The surface that this nanobody covered on its target, a pilus assembly protein from Enterobacteriaceae, was a patch of strands flanked by helices and loops. It offered leucine side chains to pack against and exposed backbone groups for hydrogen bonds.

Target sequence: MAFRLWQTGLHIQQDQVVIIALEHVRSRWSLRRWWQIPLVSGIVQQGQIIHLDALADALREWRRELPIQHCVRIAFPASKTLQKTLSRPALRLRESEQVEWITHSMAQSLDMEPETLCFDYLEHAHENLYCVTAARHHDVNLLSRLAKMLRLHLSAITPDASALQGFLPWLSAEEQCLAWYHGERWLWATRSAWGSCSTADAPSASQLASTLSYSSEQVVQCTAQAIATPHLDPWCTLSFQQPPLPACSDAFAVALGLALGER

Starting nanobody: QVQLVESGGGLVQAGGSLRLSCAASGFDVYLDLMAWYRQAPGKEREWVAAIEPGGGSTRYADSVKGRFTISRDNAKNTVYLQMNSLKPEDTAVYYCNVNRNDANLGYKRYWGQGTQVTVSA

Here is the predicted structure of the unmutated complex.
């Protein structure tokens, strides 16, 4: 019997959880299964989990359908992250000293207590910089607790906009930014950056492009709908797609990007 | 306090050149994405040029590509826009901009007061 590895992307949305499971078969990633799980109103509000136990209960049936061996990546709202670039200190630091320095520098820069932050960072040695992504420990911990309650093999908690970076190899050289509209927010990703923007601040893809300092032609919408402006269907990235496919295929863009993500 | 002050605007004939400056305070221009926007009378504000933090990769709107150059001087905490081969269509108020993550996990855009550029035929 051939052993199959599942890679699963889980995206918690306002009114639903969408989930993509991919299999690595014959050196290709193919769709194994998708789930679209409705949520009772009030469980999630504006990207915040309000009722963790109710959320876990809604996902219990789905959890029983996962194999013993699996990897789950869970999306974290980019709107609840804060990204900063810091200058590196002149004195070279050990990793533990780097972490402490970054923690206090971020806390000072954000006017927050250091113990309330968690972060990830990239070091750009040539430019003498750290590129830091921070979030409140409480918000990240809710997802870790969900994974523990469901006994998931959690491999990553990844910003939802960052998951879109996985689609960038399918863009042309002129197309610099992928944008995905969902609810009242844009998620966007480029090869070097990602983020989120309220539709109140950018009601259209053109205004989003201006806000991000790109021309309109450089920004591509992530959608399966046939629209006149530049767009990318995220489902076209899979080698095999067995029917039936979900009716609202756009809702799965982040979950698909998570499932395709690097380890 | 974040503050941006533009200068260097003026009246110039078509084909001429101007250099705009944006003096920044309250943050380090090396650490944030800096941009120029412009607004002609009766039109929406439009993006012109940007310079990224760190290594300073630059981007330009198609309408100015090849004619305008964004740069910065980190020691003076100042961003520049060198405008060459100016056209009457470049007539606008030019604004300096920074997008920053401030306290309380907020994303904010800051603008200068603007500097007028007028290109006569």
């Amino acid at each position: 019997m051939a052993f199959r590895l599942w890679q699963t992307g889980l995206h918690i949305q306002q009114d639903q959880v969408v989930i993509i499971a991919l299999e690595h078969v014959r050196s290709r990633w193919s769709l194994r299964r998708w789930w679209q799980i409705p949520l009772v109103s009030g469980i999630v509000q504006q990207g915040q989990i309000i009722h963790l136990d109710a959320l876990a209960d809604a996902l219990r049936e789905w959890r029983r359908e996962l194999p013993i061996q699996h990897c789950v990546r869970i999306a974290f709202p980019a709107s609840k992250t804060l990204q900063k670039t810091l200058s590196r200190p002149a004195l070279r630091l050990r990793e533990s000293e780097q972490v402490e320095w970054i923690t206090h520098s971020m806390a000072q820069s954000l006017d927050m207590e250091p113990e309330t932050l968690c972060f990830d960072y990239l070091e750009h040695a040539h430019e003498n910089l750290y590129c830091v992504t921070a979030a409140r420990h409480h918000d990240v911990n809710l997802l870790s607790r969900l994974a523990k309650m469901l006994r998931l093999h959690l491999s990553a908690i990844t910003p939802d906009a960052s998951a879109l970076q996985g689609f960038l190899p399918w863009l042309s050289a002129e197309e610099q930014c992928l944008a995905w509209y969902h609810g009242e927010r844009w998620l966007w990703a480029t090869r070097s950056a990602w983020g989120s923007c309220s539709t109140a601040d950018a009601p259209s893809a053109s205004q989003l492009a201006s806000t991000l300092s790109y021309s309109s032609e450089q920004v591509v919408q992530c959608t399966a709908q046939a629209i006149a402006t530049p767009h990318l269907d995220p489902w076209c990235t899979l080698s095999f797609q067995q029917p039936p496919l979900p009716a609202c295929s756009d809702a799965f863009a982040v979950a698909l990007g998570l499932a395709l993500g690097e380890r | 306090q974040v503050q941006l002050v533009e200068s260097g605007g003026g009246l110039v004939q078509a084909g001429g050149s101007l250099r705009l400056s944006c003096a920044a305070s309250g943050f380090d221009v090396y650490l944030d994405l800096m941009a120029w926007y412009r607004q002609a009378p009766g039109k929406e504000r439009e993006w012109v040029a940007a310079i990224e933090p760190g290594g300073g990769s630059t981007r330009y709107a198609d309408s100015v590509k090849g004619r305008f150059t964004i740069s910065r001087d980190n020691a003076k905490n100042t961003v520049y826009l060198q405008m060459n081969s100016l056209k009457p269509e470049d007539t606008a108020v030019y604004y300096c901009n920074v997008n920053r993550n401030d306290a309380n996990l907020g994303y904010k855009r800051y603008w200068g007061q603007g500097t007028q550029v007028t290109v006569s035929a």

Every structure and outcome here came from computational prediction, and none was measured in a laboratory. Residues are numbered sequentially along each chain, without an antibody numbering scheme. The incumbent, meaning the best design so far, was at first the starting nanobody.

## Trial 1: Gly55 and Asn101

The binder received glutamate in place of Gly55 in CDR2 and alanine in place of Asn101 in CDR3. The glycine backbone had hydrogen-bonded to target Glu127, while the asparagine had touched target Leu82 and made hydrogen bonds with Gln83 and Lys84. With both mutations in place, the binder was predicted to outbind the incumbent, and both were carried forward.

Glu55 kept the backbone bond and packed against target Glu127 despite their like charges. Ala101 gave up its hydrogen bonds, and binder Arg109 left target Thr211. However, binder Asn104 gained a backbone bond to target Leu110, and binder Leu105 settled against target Ala134 and Ala135. CDR3 may have seated better, although neither mutation could be credited alone.

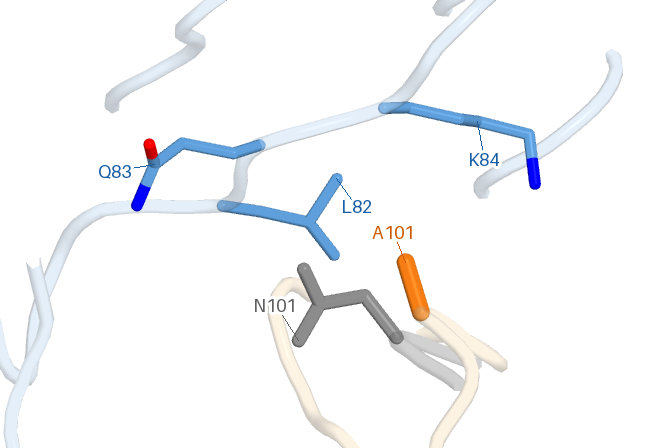
Alanine (orange) in place of binder Asn101 (gray), with target Leu82, Gln83 and Lys84 (blue). In every panel, a dashed line is a polar contact in that particular model; the text counts only contacts that most of the models share.

## Trial 2: Gly54

This trial put phenylalanine in place of Gly54, a CDR2 residue that had only grazed target Glu127 and Leu129. In the model, the mutation rendered the binder far less sticky toward the target. No reliable binding arrangement emerged, perhaps because the loop had no room for a ring.

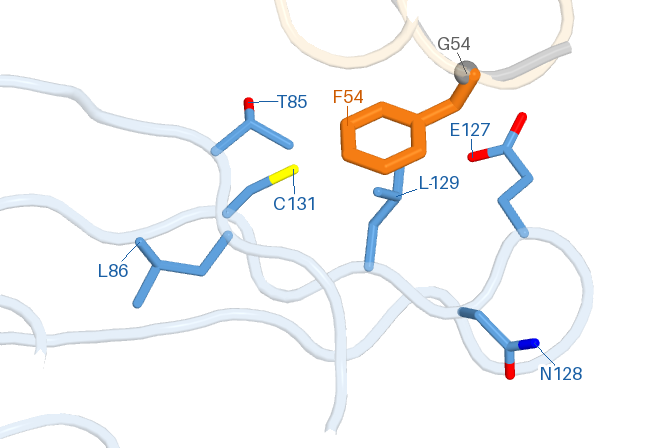
Phenylalanine in place of binder Gly54, overlaid on the earlier pose near target Glu127, Asn128 and Leu129.

## Trial 3: Gly54

Next came valine in place of binder Gly54, at the same light contact with target Glu127 and Leu129. The computed outcome was a loss of binding.

Valine packed against target Leu129, but binder Glu55 lost its backbone bond to target Glu127, and binder Tyr30 moved its hydrogen bond from that glutamate's backbone to its side chain. The added bulk probably displaced its neighbors.

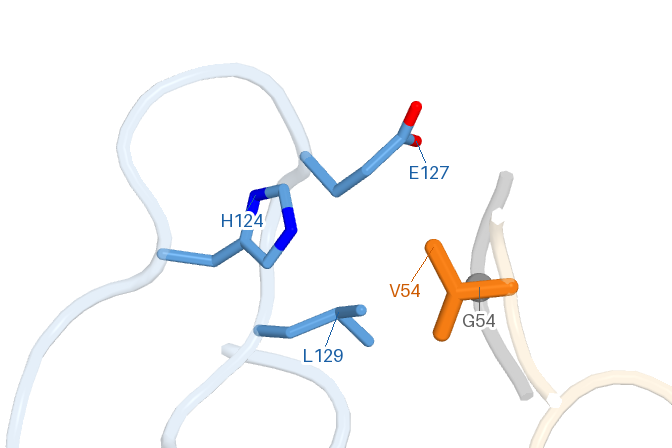
Valine in place of binder Gly54, with target His124, Glu127 and Leu129.

## Trial 4: Leu31 and Arg59

This variant had tryptophan in place of Leu31 in CDR1 and isoleucine in place of Arg59 in CDR2. The leucine had brushed target Thr85, Leu86, Ser87 and Leu129. The arginine had hydrogen-bonded to the backbone of target Leu212 and Ser213 and rested on Tyr214. Against the incumbent, the pair was predicted to lose heavily on binding.

The binder could not be placed with confidence. Crowding by tryptophan or removal of the arginine's bonds could each have contributed.

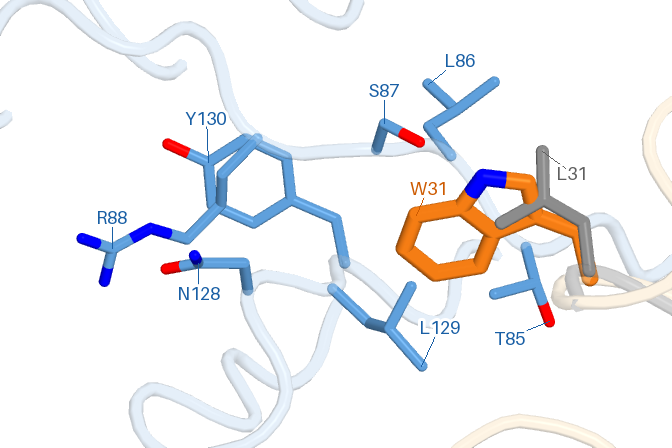
Tryptophan in place of binder Leu31, overlaid on the earlier pose near target Thr85, Leu86, Ser87 and Leu129.

## Trial 5: Leu31

Isoleucine in place of binder Leu31 changed the residue lying loosely against target Thr85 to Ser87 and Leu129. For this variant, the modelled interface bound far worse.

There was no dependable pose, and leucine's faint contacts did not explain so large an effect. Branching closer to the backbone may have altered the shape of CDR1.

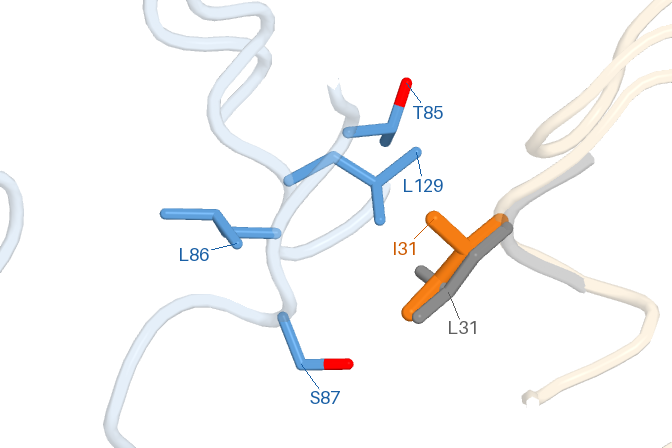
Isoleucine in place of binder Leu31, with target Thr85, Leu86, Ser87 and Leu129.

## Trial 6: Tyr30

CDR1 took tryptophan in place of Tyr30, which had packed against target Leu129 and hydrogen-bonded to the backbone of Glu127. In the prediction, this seemed to hurt binding.

Tryptophan lay against target Ser87 and Leu129 but lacked the hydrogen bond, and binder Asn104 also lost its bond to target Leu110. A larger ring apparently did not make up for a well-placed hydroxyl.

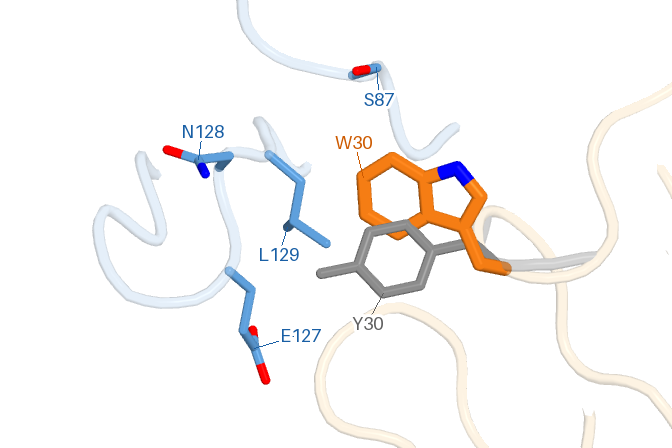
Tryptophan in place of binder Tyr30, with target Ser87, Glu127 and Leu129.

## Trial 7: Arg59 and Ala101

The binder carried leucine in place of Arg59 and valine in place of Ala101. The arginine had engaged target Leu212 to Tyr214, and the alanine had touched target Leu82. With these in place, the binder was expected to fall far short of the incumbent.

No trustworthy complex was found. Leucine's side chain could not donate hydrogen bonds and valine may have crowded CDR3, but their effects were not separated.

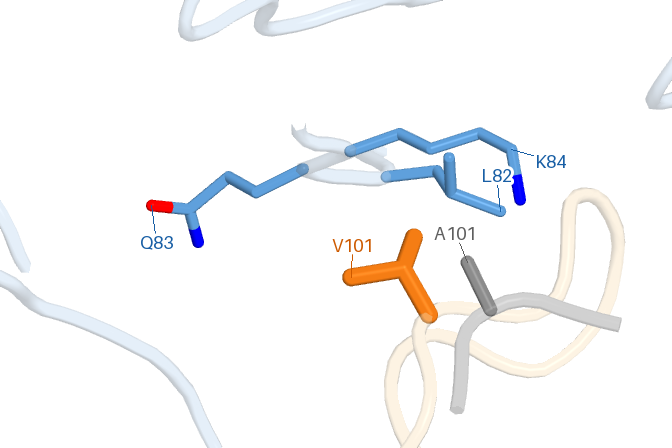
Valine in place of binder Ala101, overlaid on the earlier pose near target Leu82, Gln83 and Lys84.

## Trial 8: Gly54

Here proline stood in place of binder Gly54, which had scarcely reached target Glu127 and Leu129. As modelled, it left the binder much less sticky.

Proline packed against both, but binder Tyr30 and Glu55 lost their hydrogen bonds to target Glu127. Taken with phenylalanine and valine, this suggested that the loop needed glycine's small size or backbone freedom.

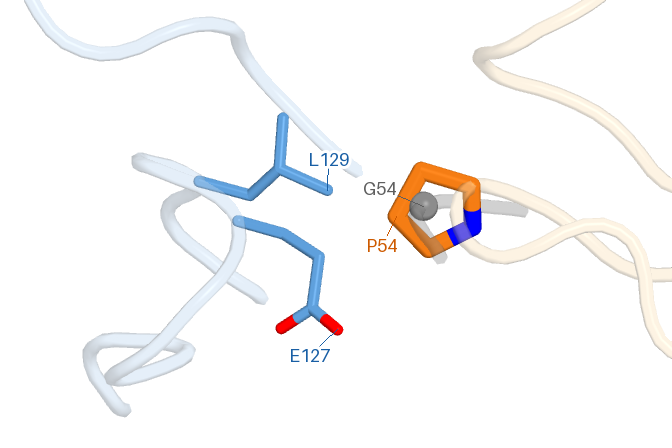
Proline in place of binder Gly54, with target Glu127 and Leu129.

## Trial 9: Arg59

The single mutation was tyrosine in place of binder Arg59, which had bonded to the backbone of target Leu212 and Ser213 and leaned on Tyr214. The outcome was a large loss of predicted binding.

The pose was uncertain. Tyrosine probably could not reproduce the way arginine's long, flexible side chain donated hydrogen bonds to neighboring carbonyls, a limitation shared by isoleucine and leucine.

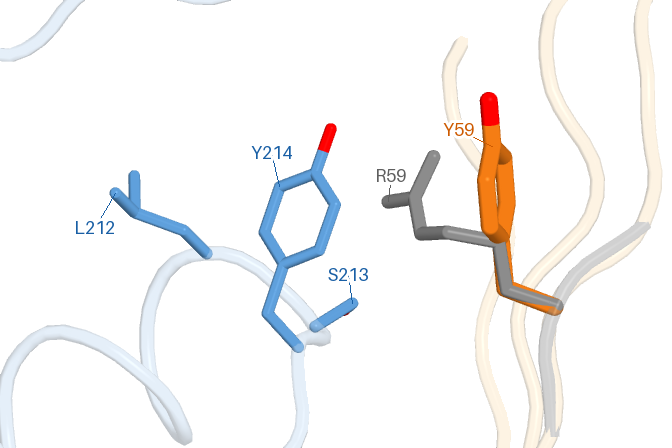
Tyrosine in place of binder Arg59, overlaid on the earlier pose near target Leu212, Ser213 and Tyr214.

## Trial 10: Leu33 and Asn104

This trial combined phenylalanine in place of Leu33 in CDR1 with aspartate in place of Asn104 in CDR3. The leucine had just reached target Ser213, and the asparagine had bonded backbone to backbone with target Leu110. Against the incumbent, the pair likely lost by a wide margin on computed binding.

No convincing docking remained, so either the added bulk or the new charge could have been responsible.

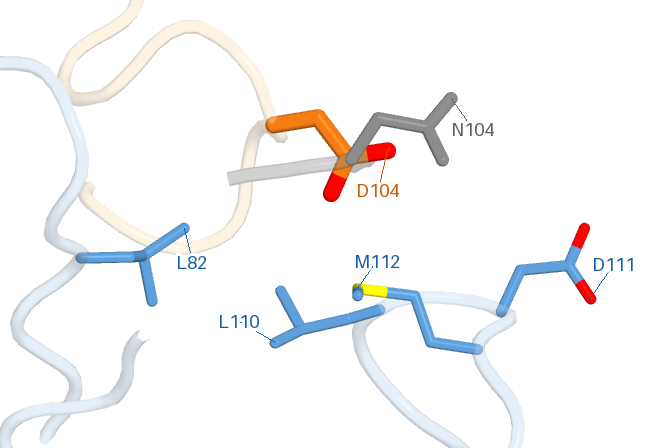
Aspartate in place of binder Asn104, overlaid on the earlier pose near target Leu110, Asp111 and Met112.

## Trial 11: Leu33

Aspartate in place of binder Leu33 brought a charge to that slight contact with target Ser213. This variant's interface was predicted to bind far worse.

The model did not settle on a pose, and the old contact explained little. Leucine may have supported the binder's own loops through a hydrophobic fit that aspartate could not supply.

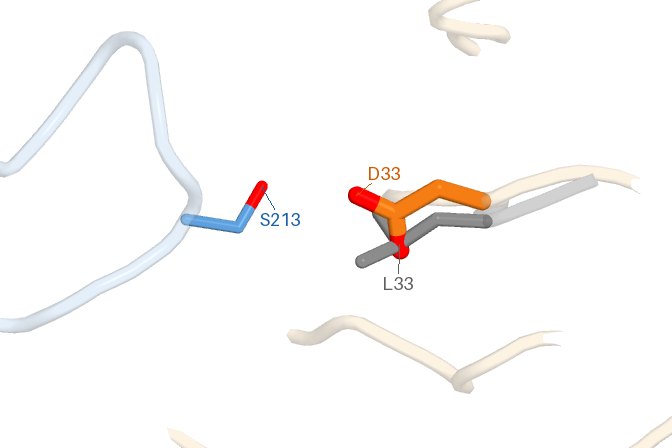
Aspartate in place of binder Leu33, overlaid on the earlier pose near target Ser213.

## Trial 12: Asn104 and Tyr107

CDR3 received glutamate in place of Asn104 and phenylalanine in place of Tyr107. The asparagine had shared a backbone bond with target Leu110, while the tyrosine had packed against target Leu82 and bonded to the backbone of Gln83. Together, the mutations seemed to hurt modelled binding severely.

No contacts could be assigned reliably. The missing hydroxyl and a new negative charge near target Asp111 were both plausible causes.

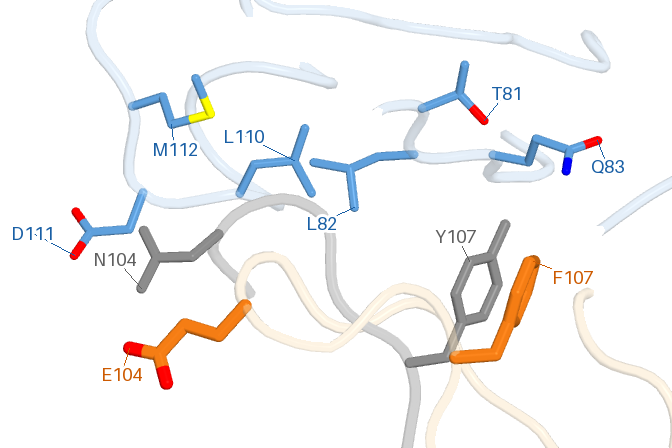
Phenylalanine in place of binder Tyr107 and glutamate in place of Asn104, with target Leu82, Gln83, Leu110 and Asp111.

## Trial 13: Tyr30 and Gly54

The binder had lysine in place of Tyr30 and phenylalanine in place of Gly54. The tyrosine had engaged target Glu127 and Leu129, which the glycine had only skimmed. With both in place, the binder was predicted to underperform the incumbent greatly.

Its position on the target was unresolved. Phenylalanine alone had done similar damage, so little could be learned about lysine.

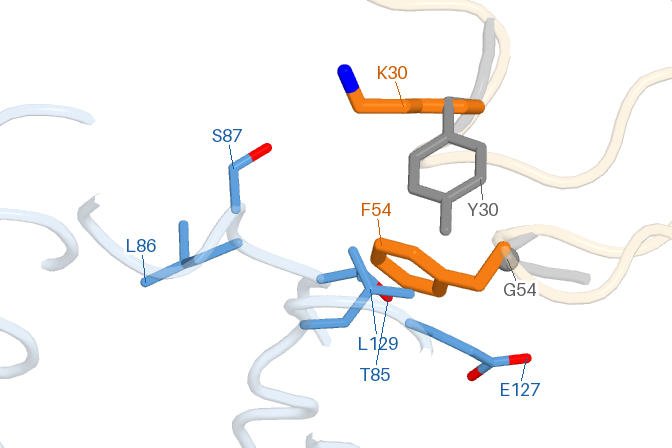
Phenylalanine in place of binder Gly54 and lysine in place of Tyr30, overlaid on the earlier pose near target Ser87, Glu127 and Leu129.

## Trial 14: Ala103

CDR3 took valine in place of Ala103, which had made only glancing contact with target Leu110. In the model, this rendered the binder stickier, and the variant became the incumbent.

Valine packed against target Leu110 and Asp111. Its extra methyl groups probably closed a small gap without disturbing other contacts.

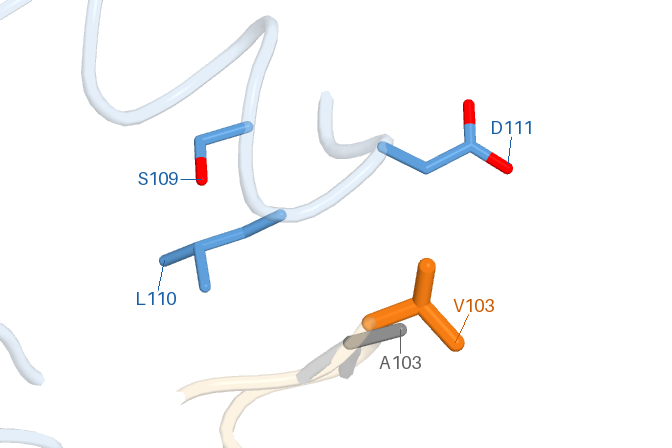
Valine in place of binder Ala103, with target Ser109, Leu110 and Asp111.

## Trial 15: Tyr107

This trial put glutamine in place of binder Tyr107, which had rested on target Leu82 and bonded to the backbone of Gln83. The predicted outcome was a loss of binding.

Glutamine still touched target Leu82 but made no such bond. Tyrosine's rigid ring likely held its hydroxyl at a reach that glutamine could not match.

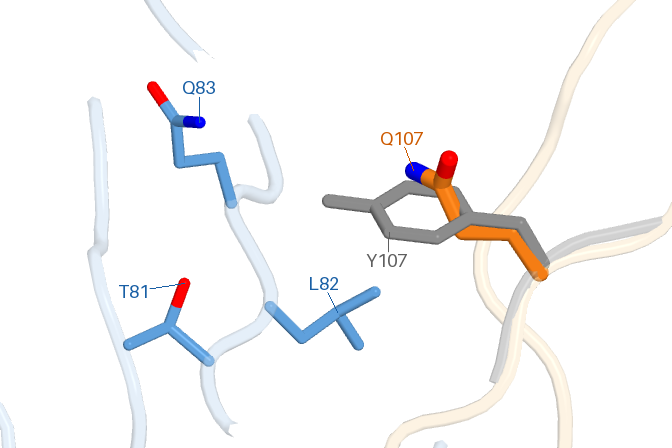
Glutamine in place of binder Tyr107, with target Thr81, Leu82 and Gln83.

## Trial 16: Tyr30 and Asp102

The binder received phenylalanine in place of Tyr30 and valine in place of Asp102 in CDR3. The tyrosine had bonded to target Glu127 and lain against Leu129, while the aspartate had hardly touched target Leu82 and Leu110. Against the incumbent, the pair was expected to lose badly on binding.

Phenylalanine kept the packing without the hydrogen bond, valine remained peripheral, and binder Ala101 lost a contact with target Lys84. A need for the hydroxyl would fit the tryptophan result, though valine may also have disturbed CDR3.

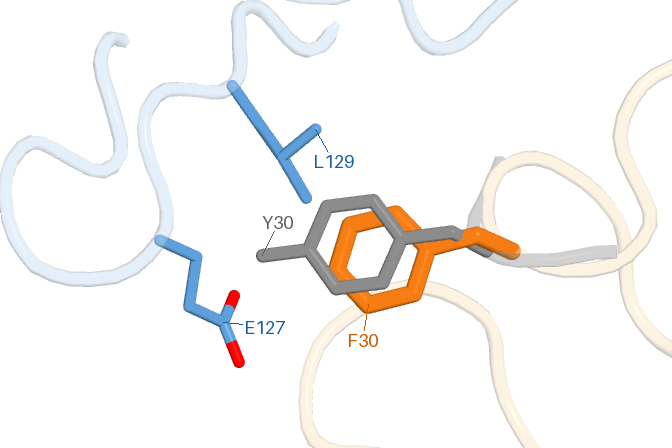
Phenylalanine in place of binder Tyr30, with target Glu127 and Leu129.

## What the predictions favored

The best design came from trial 14, with glutamate in place of Gly55, alanine in place of Asn101 and valine in place of Ala103. Its interface was modelled confidently, and its predicted binding was far better than at the start.

Final nanobody: QVQLVESGGGLVQAGGSLRLSCAASGFDVYLDLMAWYRQAPGKEREWVAAIEPGEGSTRYADSVKGRFTISRDNAKNTVYLQMNSLKPEDTAVYYCNVNRADVNLGYKRYWGQGTQVTVSA

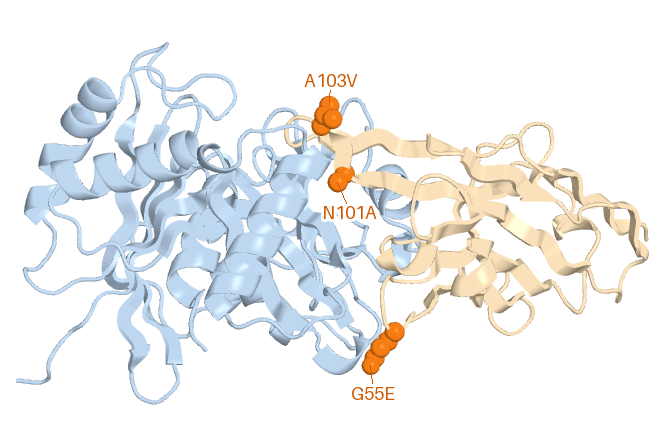
The final complex, with the target pale blue, the binder pale orange and the side chains changed from the start as orange spheres.

The predictions favored a binder that hydrogen-bonded to the target's exposed backbone. That meant tyrosine at binder positions 30 and 107, reaching target Glu127 and Gln83, and arginine at 59, reaching target Leu212 and Ser213. Framework Tyr37 and Trp47 also held the target around Ser210 to Ser215, although neither was varied.

In CDR3, they favored modest hydrophobic side chains: binder Ala101 and Leu105 against target Leu82, and binder Val103 against target Leu110. Of these, only valine's benefit was isolated. Glycine at binder position 54 and leucine at 31 and 33 were best kept, despite their faint contacts.

The changes to avoid were added bulk at binder position 54, aspartate at 33, even a subtle reshaping at 31, and any trade of a backbone-directed hydrogen bond for more packing. Acidic residues at binder position 104 were also suspect, though they were tried only alongside other mutations.